Minibinder edits against a DUF2017 family protein

The binder covers a largely helical surface of a DUF2017 family protein from Verrucomicrobiota, where nonpolar patches lie among charged side chains and flanking loops. It is a 67-residue minibinder that presents strands, loops and a helix to this surface. Every structure and outcome here is a prediction, and none rests on a binding measurement.

Target sequence: MKRVEVRLSITAVAPLLDLIKSVADELHTTLAVPLALSDADTELASVWKEDLLESQRNDCDRLFSLFDQEFFTEGVVAFDRDNAECVLRACAALRLRFRATHLVNIPDDTLEALEASSSMTGLSEAEQKAFSCFLFLDELQKIILKYLDPMAVEEDE

Starting binder sequence: KKYKVRFYLSVSKARGIPYYYKGEKIVESDEELKKVEKEFKKKVREAFKKYKNNPYILWYLKVEELD

In silico complex, binder last:
């Protein structure tokens, strides 16, 4: 089974985890992507809400399991086939939630420009912390897609 | 054996309405279930290729065994 270990800066990452967890707790009751109201099958949409909320919670739990004793002592997190897709989805859901909440007052074009340059120009202190979380979650996704690539033809069964 | 399979794929962009691919199927064998799972995973891979690994792709598949 393919496994990827990454050493992260404990001092850079650990202060972000409280805010990330706060946002993840919101995903217990709020969908990262609102259900479309224009569906012809509103009963299907209603059934899916409960399933999607459970899935969001499970994905976030898998993300937070990365930050165990090995992370807090050595800065090491590990990705494998069992956790990679869950972590990818958790990061996507959290980044969407950050955009809708802590980063909501930043216009989308401005957020994209800041992300491209990794700049904090014009952000309040609270927005800077939220943006740091936003960038960190993006970095986790990039690592998984680059080194493990669970979406490449992994029918390696 | 019969299974109810529910699947959901969304692609969110910086702005605008998310793209959706979602639905529900009833299948009557393990072979049909595996085929549906493969077809869905193919849709997910196509979304990642088309949107260049857009970080806002969410996908879920749930299987419920029916009596």
């Amino acid at each position: 089974m393919k496994r990827v270990e990454v050493r992260l800066s404990i001092t850079a990452v650990a202060p972000l985890l409280d805010l990330i967890k706060s946002v993840a707790d919101e995903l217990h009751t709020t969908l990262a992507v609102p259900l479309a109201l224009s569906d012809a099958d509103t009963e299907l949409a209603s059934v899916w809400k409960e399933d999607l909320l459970e899935s969001q919670r499970n994905d976030c739990d898998r993300l937070f399991s990365l930050f165990d004793q090995e992370f807090f002592t050595e800065g090491v997190v590990a990705f494998d086939r069992d956790n990679a897709e869950c972590v990818l989805r958790a990061c996507a859901a959290l980044r969407l939630r950050f955009r809708a909440t802590h980063l909501v007052n930043i216009p989308d074009d401005t957020l994209e420009a800041l992300e491209a340059s990794s700049s904090m120009t014009g952000l309040s202190e609270a927005e800077q912390k939220a943006f740091s979380c936003f960038l960190f979650l993006d970095e986790l996704q990039k690592i998984i897609l680059k080194y493990l690539d669970p979406m490449a033809v992994e029918e390696d069964e | 054996k019969k299974y109810k399979v529910r699947f959901y794929l969304s692609v969110s962009k910086a702005r605008g309405i998310p793209y959706y691919y979602k639905g529900e199927k009833i299948v009557e064998s393990d072979e049909e279930l595996k085929k549906v799972e493969k077809e869905f995973k193919k849709k997910v891979r196509e979304a990642f290729k088309k949107y260049k690994n857009n970080p806002y792709i969410l996908w879920y598949l749930k299987v419920e065994e029916l009596d």

Each variant is made from, and compared with, the baseline, meaning the best design so far. Edited residues always belong to the binder.

1. Lys22→Ile leaves predicted binding about the same. On the second strand, the lysine forms a salt bridge with target Asp39, whereas isoleucine rests against target Trp48. The new nonpolar contact may offset the lost charge pair. The starting design remains the baseline.

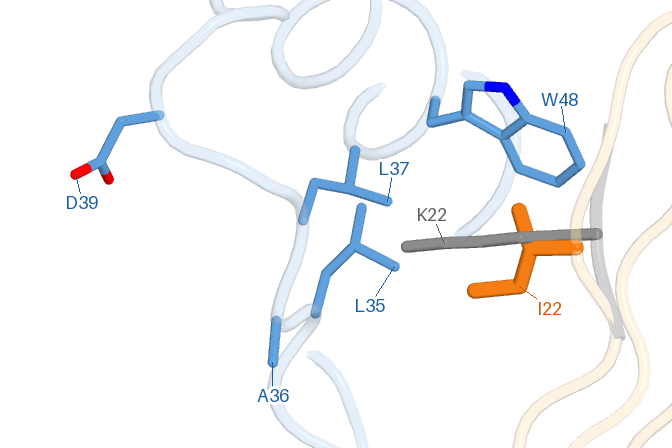
Lys22→Ile near target Asp39 and Trp48, with the old side chain gray, the new one orange and target residues blue. Throughout, dashed lines are the polar contacts of just the one model drawn; the discussion ignores those that don't recur across predictions.

2. Tyr60→Phe is predicted to diminish binding greatly. This third-strand tyrosine lies against target Leu52, Ser55 and Arg89 and hydrogen-bonds to Asp59. Phenylalanine keeps the first two partners and reaches target Asp51, but loses Arg89 and the hydrogen bond. The hydroxyl probably helps seat the ring in these partly polar surroundings, and the tyrosine stays.

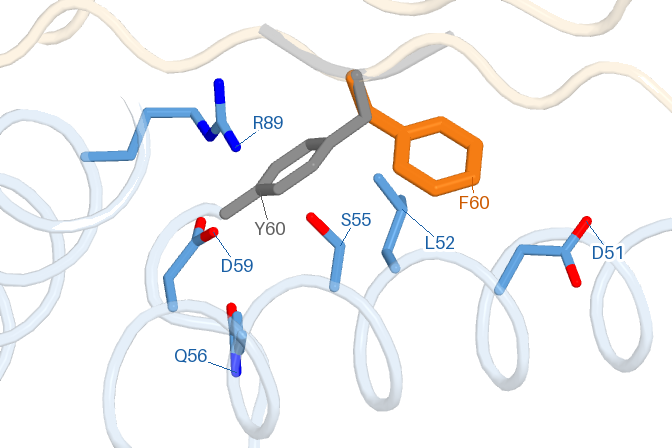
Tyr60→Phe among target Leu52, Ser55, Asp59 and Arg89.

3. With Gly23→His/Phe48→Leu, the modelled interaction gets much weaker. Position 23, on the second strand, only grazes target Trp48 with either residue. On the binder's helix, Phe48 spans target Leu145 and Met151, while leucine reaches only Met151. Reduced nonpolar coverage is a plausible cause, but the histidine could also contribute. Neither edit is kept.

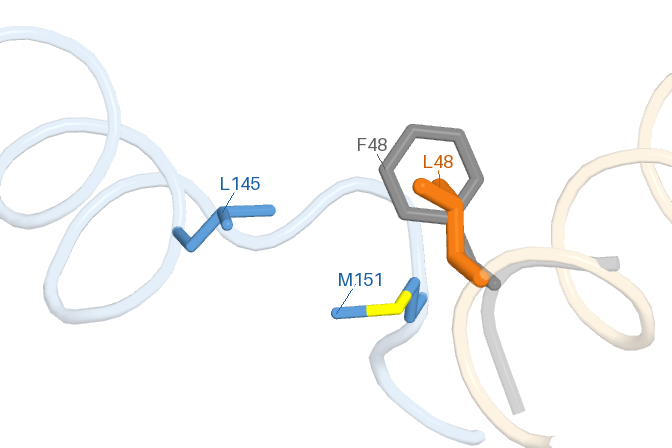
Phe48→Leu beside target Leu145 and Met151.

4. Phe7→Tyr/Tyr60→Phe is far less likely to bind, by the model. In the baseline, first-strand Phe7 hardly meets target Trp48. The variant has no reliable placement on the target, so its contacts cannot be read. Tyr60→Phe is already very costly alone, which leaves the effect of Tyr7 unknown. The baseline stands.

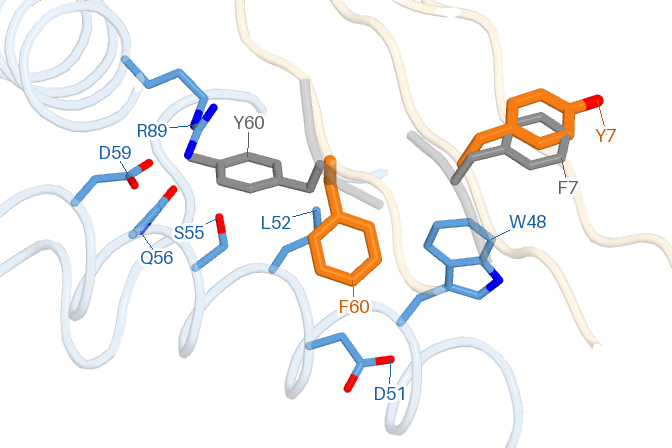
Phe7→Tyr/Tyr60→Phe with target Trp48, Leu52, Asp59 and Arg89.

5. Ala14→Asp/Lys41→Arg is predicted to boost binding. On the helix, arginine preserves the lysine's salt bridge with target Glu85 and trades contact with Met151 for a hydrogen bond to the Pro150 backbone. In the loop, where alanine makes little contact, Asp14 bonds through its backbone to target Arg99, despite sitting near the like charge of Asp108. Binder Arg15 also gains bonds to the backbone of target Arg99 and Leu103, while losing its salt bridge with Asp109. Either edit could be responsible, and both enter the new baseline.

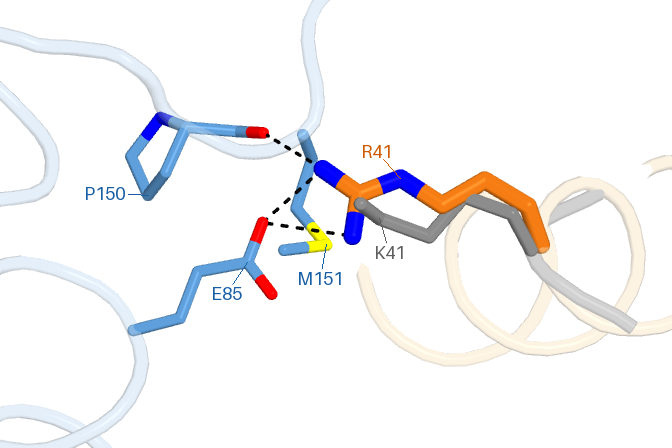
Lys41→Arg with target Glu85, Pro150 and Met151.

6. Lys22→Tyr makes no appreciable difference to predicted binding. In this baseline the lysine lies against target Trp48, and tyrosine holds that contact while adding Leu37. As with isoleucine, a less polar side chain seems tolerated without offering an advantage, so the lysine is retained.

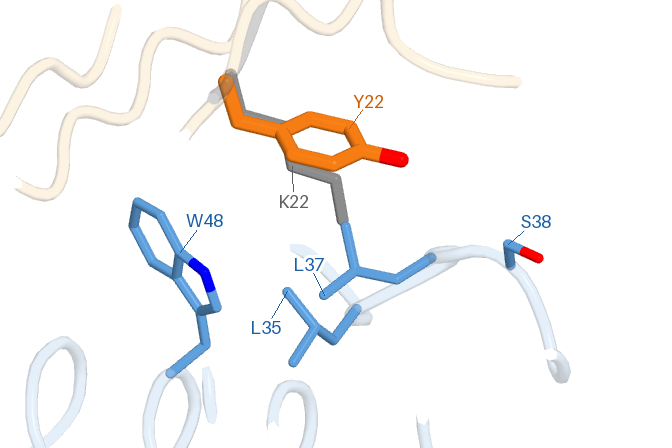
Lys22→Tyr near target Leu37 and Trp48.

7. Predicted binding is much weaker with Arg6→Leu/Pro55→Trp. Leucine keeps the first-strand contact with target Trp48 but cannot replace the arginine's salt bridge to Asp51. Loop residue Pro55 sits against target Arg95 and bonds through its backbone to Gln141, whereas tryptophan finds no stable contact. Lost charge pairing or a reshaped loop could each explain the drop. Both edits are discarded.

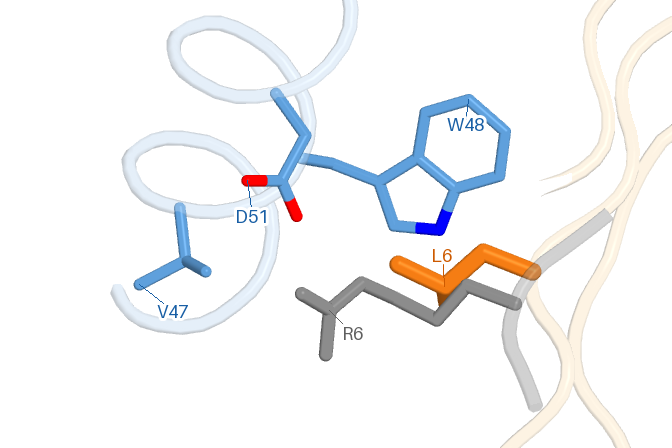
Arg6→Leu beside target Val47, Trp48 and Asp51.

8. Tyr8→Glu is predicted to strengthen binding. The first-strand tyrosine touches target Trp48 and Leu52. Glutamate gives up Leu52 but both touches and hydrogen-bonds to Trp48, whose indole NH is a natural partner for a carboxylate. Binder Arg6 also switches from target Asp51 to Asp39 and bonds to the Leu44 backbone, so the gain may involve a wider rearrangement. Binder Tyr60 loses its bond to target Asp59, suggesting that this bond alone does not explain variant 2. This variant becomes the baseline.

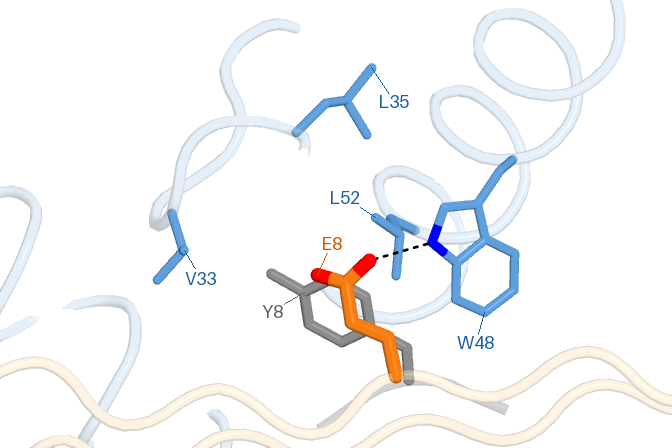
Tyr8→Glu with target Trp48 and Leu52.

9. With Phe48→Leu alone, the modelled interaction gets weaker. This time leucine holds target Leu145 and loses Met151, the reverse of variant 3. In both cases the smaller side chain reaches only one of the partners, suggesting that the ring is needed to span them. Phe48 stays.

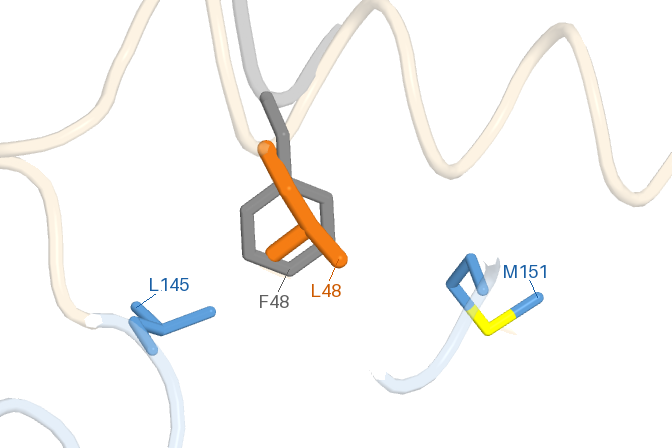
Phe48→Leu next to target Leu145 and Met151.

10. Tyr56→Arg is predicted to weaken binding. The loop tyrosine lies against target Arg95, Leu96 and Arg99 and hydrogen-bonds to Arg95. Arginine retains only Leu96. A neutral ring probably suits a site flanked by arginines better than another positive charge does, and the edit is dropped.

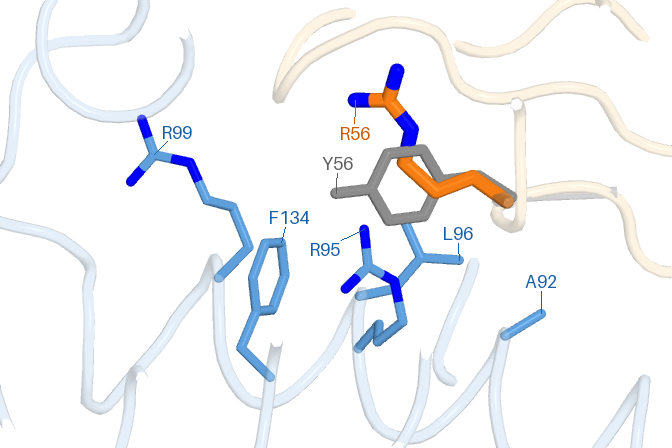
Tyr56→Arg among target Arg95, Leu96 and Arg99.

11. Ser12→Arg makes the design less likely to bind, by the model. The loop serine only brushes target Val33, Leu96 and Arg99. Arginine makes firmer contact with Leu96, but the backbone bonds from binder Lys13 and Asp14 to target Arg99 disappear. Extra bulk or charge may disturb the loop, although those bonds also vanish in variants 9 and 10. The baseline is unchanged.

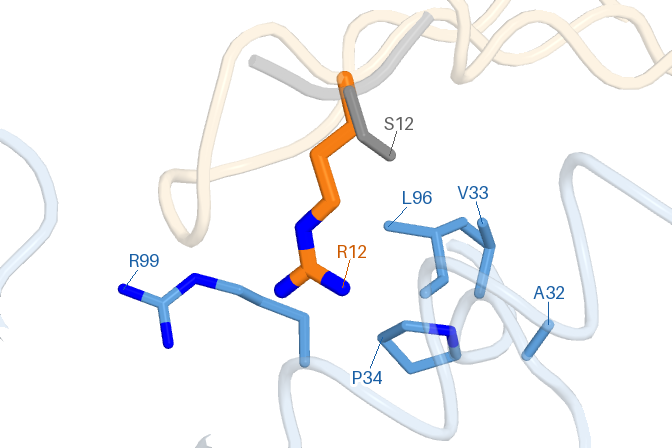
Ser12→Arg near target Val33, Leu96 and Arg99.

12. For Phe7→Leu, predicted binding is far weaker. Phenylalanine has only marginal contact with target Trp48 and leucine has no lasting contact, so direct interactions do not explain a drop this large. Neighbouring binder Arg6 loses its links to target Asp39 and Leu44, hinting that the ring supports the strand from within the binder's fold. Phe7 is retained.

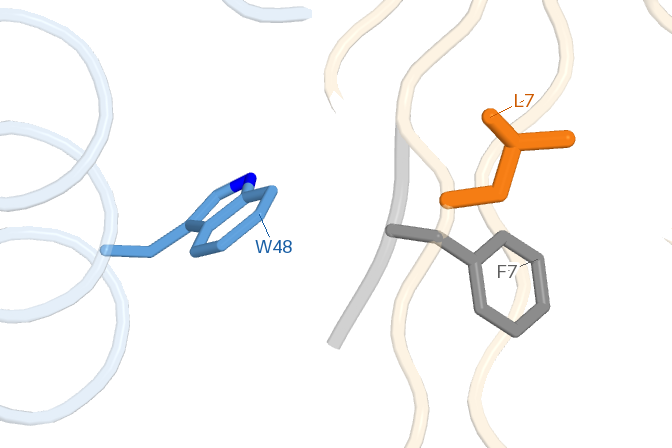
Phe7→Leu with target Trp48.

13. Tyr20→Ser is predicted to diminish binding. From the second strand, the tyrosine covers target Val33 and Ala36 and hydrogen-bonds to the Pro34 backbone. Serine maintains none of these contacts, presumably because it is too short to reach that target loop despite having a hydroxyl. The edit is not kept.

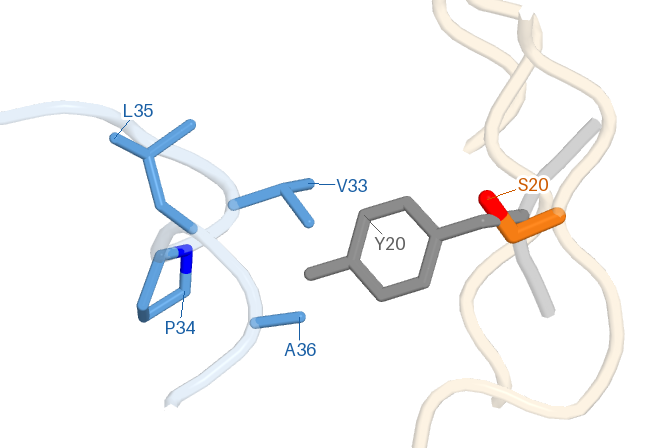
Tyr20→Ser beside target Val33, Pro34 and Ala36.

14. The modelled interaction gets weaker with Arg15→Leu/Pro18→Leu, both in a binder loop. Arg15 bonds to the backbone of target Arg99, Leu103 and Ile106 and forms a salt bridge with Asp108. Leucine offers only nonpolar contact with target Arg99 and Ala100, while Leu18 loses the proline's contact with target Val33. The missing polar network is a likely factor, but the edits are not separated, and neither is carried forward.

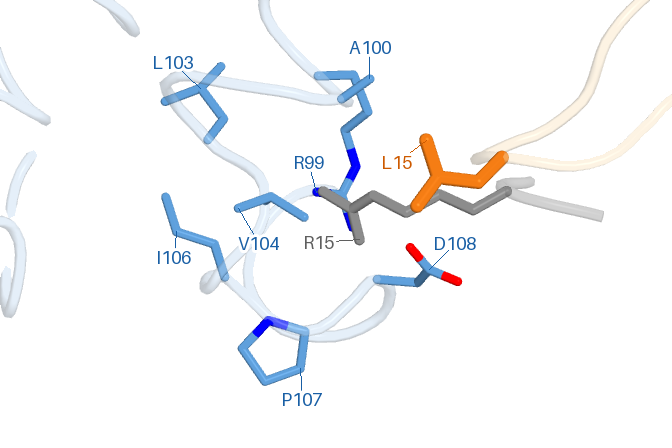
Arg15→Leu with target Arg99, Ala100, Leu103, Ile106 and Asp108.

15. Glu24→Asp has essentially no effect on predicted binding. Neither side chain at this second-strand position engages the target consistently, which may be why shortening it while keeping the charge matters little. The baseline keeps glutamate.

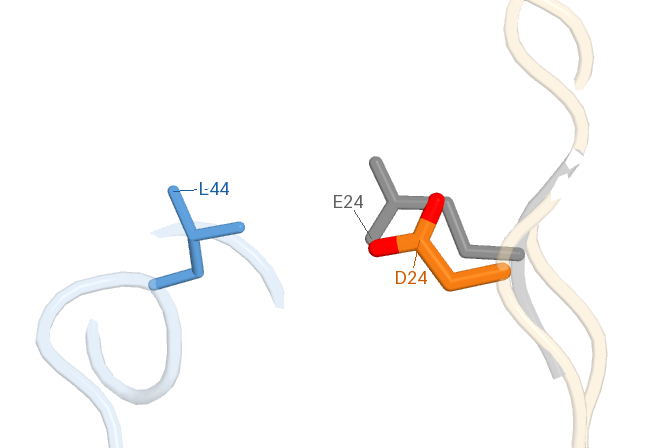
Glu24→Asp with target Leu44.

16. Pro18→Val/Leu58→His is predicted to weaken binding sharply. Valine, like leucine before it, loses the proline's contact with target Val33. Third-strand Leu58 nestles among target Val33, Arg89, Ala92 and Ala93, and histidine keeps only Val33. A polar ring probably fits this mostly nonpolar patch poorly, though the loss of proline may share the blame. Both edits are set aside.

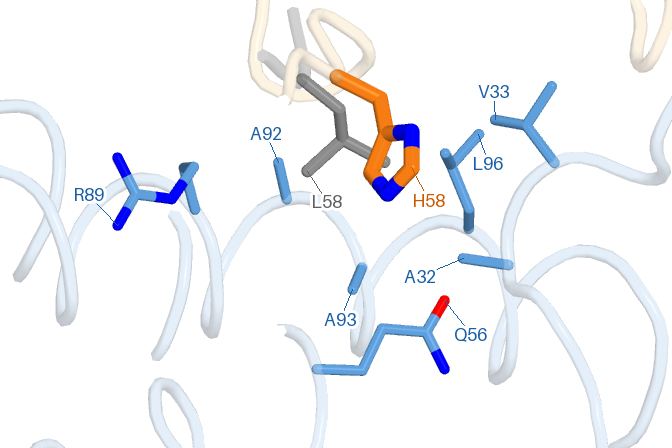
Leu58→His among target Val33, Arg89, Ala92 and Ala93.

17. Glu24→Asp/Arg45→Phe is much less likely to bind, by the model. In the baseline, helix residue Arg45 lies against target Met151. The variant cannot be placed reliably, so no contacts explain the result. Because Glu24→Asp alone is neutral, Arg45→Phe is the probable cause, perhaps because a rigid ring suits the target's acidic tail less well than a flexible, positive side chain. The baseline stands.

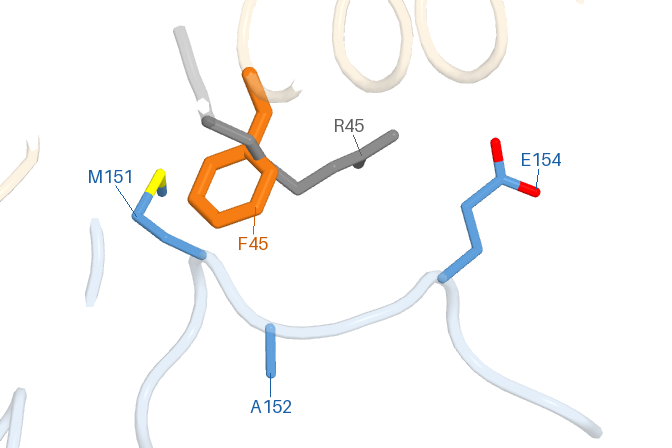
Arg45→Phe near target Met151, Ala152 and Glu154, with the variant laid onto the earlier design's pose.

The best design overall is variant 8, which carries Tyr8→Glu/Ala14→Asp/Lys41→Arg. Its predicted binding is stronger than that of the starting design, and its interface is modelled with confidence.

Final binder sequence: KKYKVRFELSVSKDRGIPYYYKGEKIVESDEELKKVEKEFRKKVREAFKKYKNNPYILWYLKVEELD

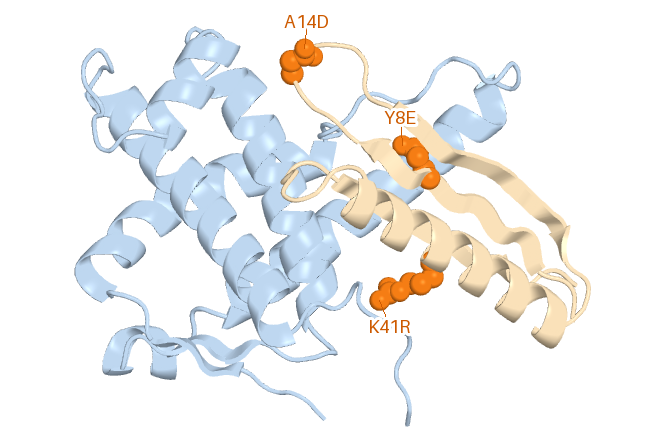
The whole final complex, with the target pale blue, the binder pale orange and the side chains changed by Tyr8→Glu/Ala14→Asp/Lys41→Arg as orange spheres.

Against this target, the predictions favor aromatic side chains at several binder positions: Tyr60 by target Leu52 and Arg89, Tyr56 between target Arg95 and Arg99, Tyr20 along the target's Val33 loop, and Phe48 across target Leu145 and Met151. Binder Phe7 also matters, probably for the fold. Nonpolar Leu58 appears to suit the patch at target Ala92 and Ala93, though it is changed only in a pair. Binder Trp59 contacts target Leu88 and Met151 but is untested.

Around these, the predictions favor a hydrogen-bond acceptor at binder position 8, facing target Trp48, and the combination of binder Asp14 and Arg41. They also support keeping binder Arg6, Arg15, Arg45, Pro18 and Pro55, on the less direct evidence of paired edits. Positions 22 and 24 tolerate the substitutions tried without gain. The changes to avoid, by the model, are shrinking the aromatic residues, removing the Tyr60 hydroxyl, and placing arginine at position 12 or 56, close to the target's own Arg99.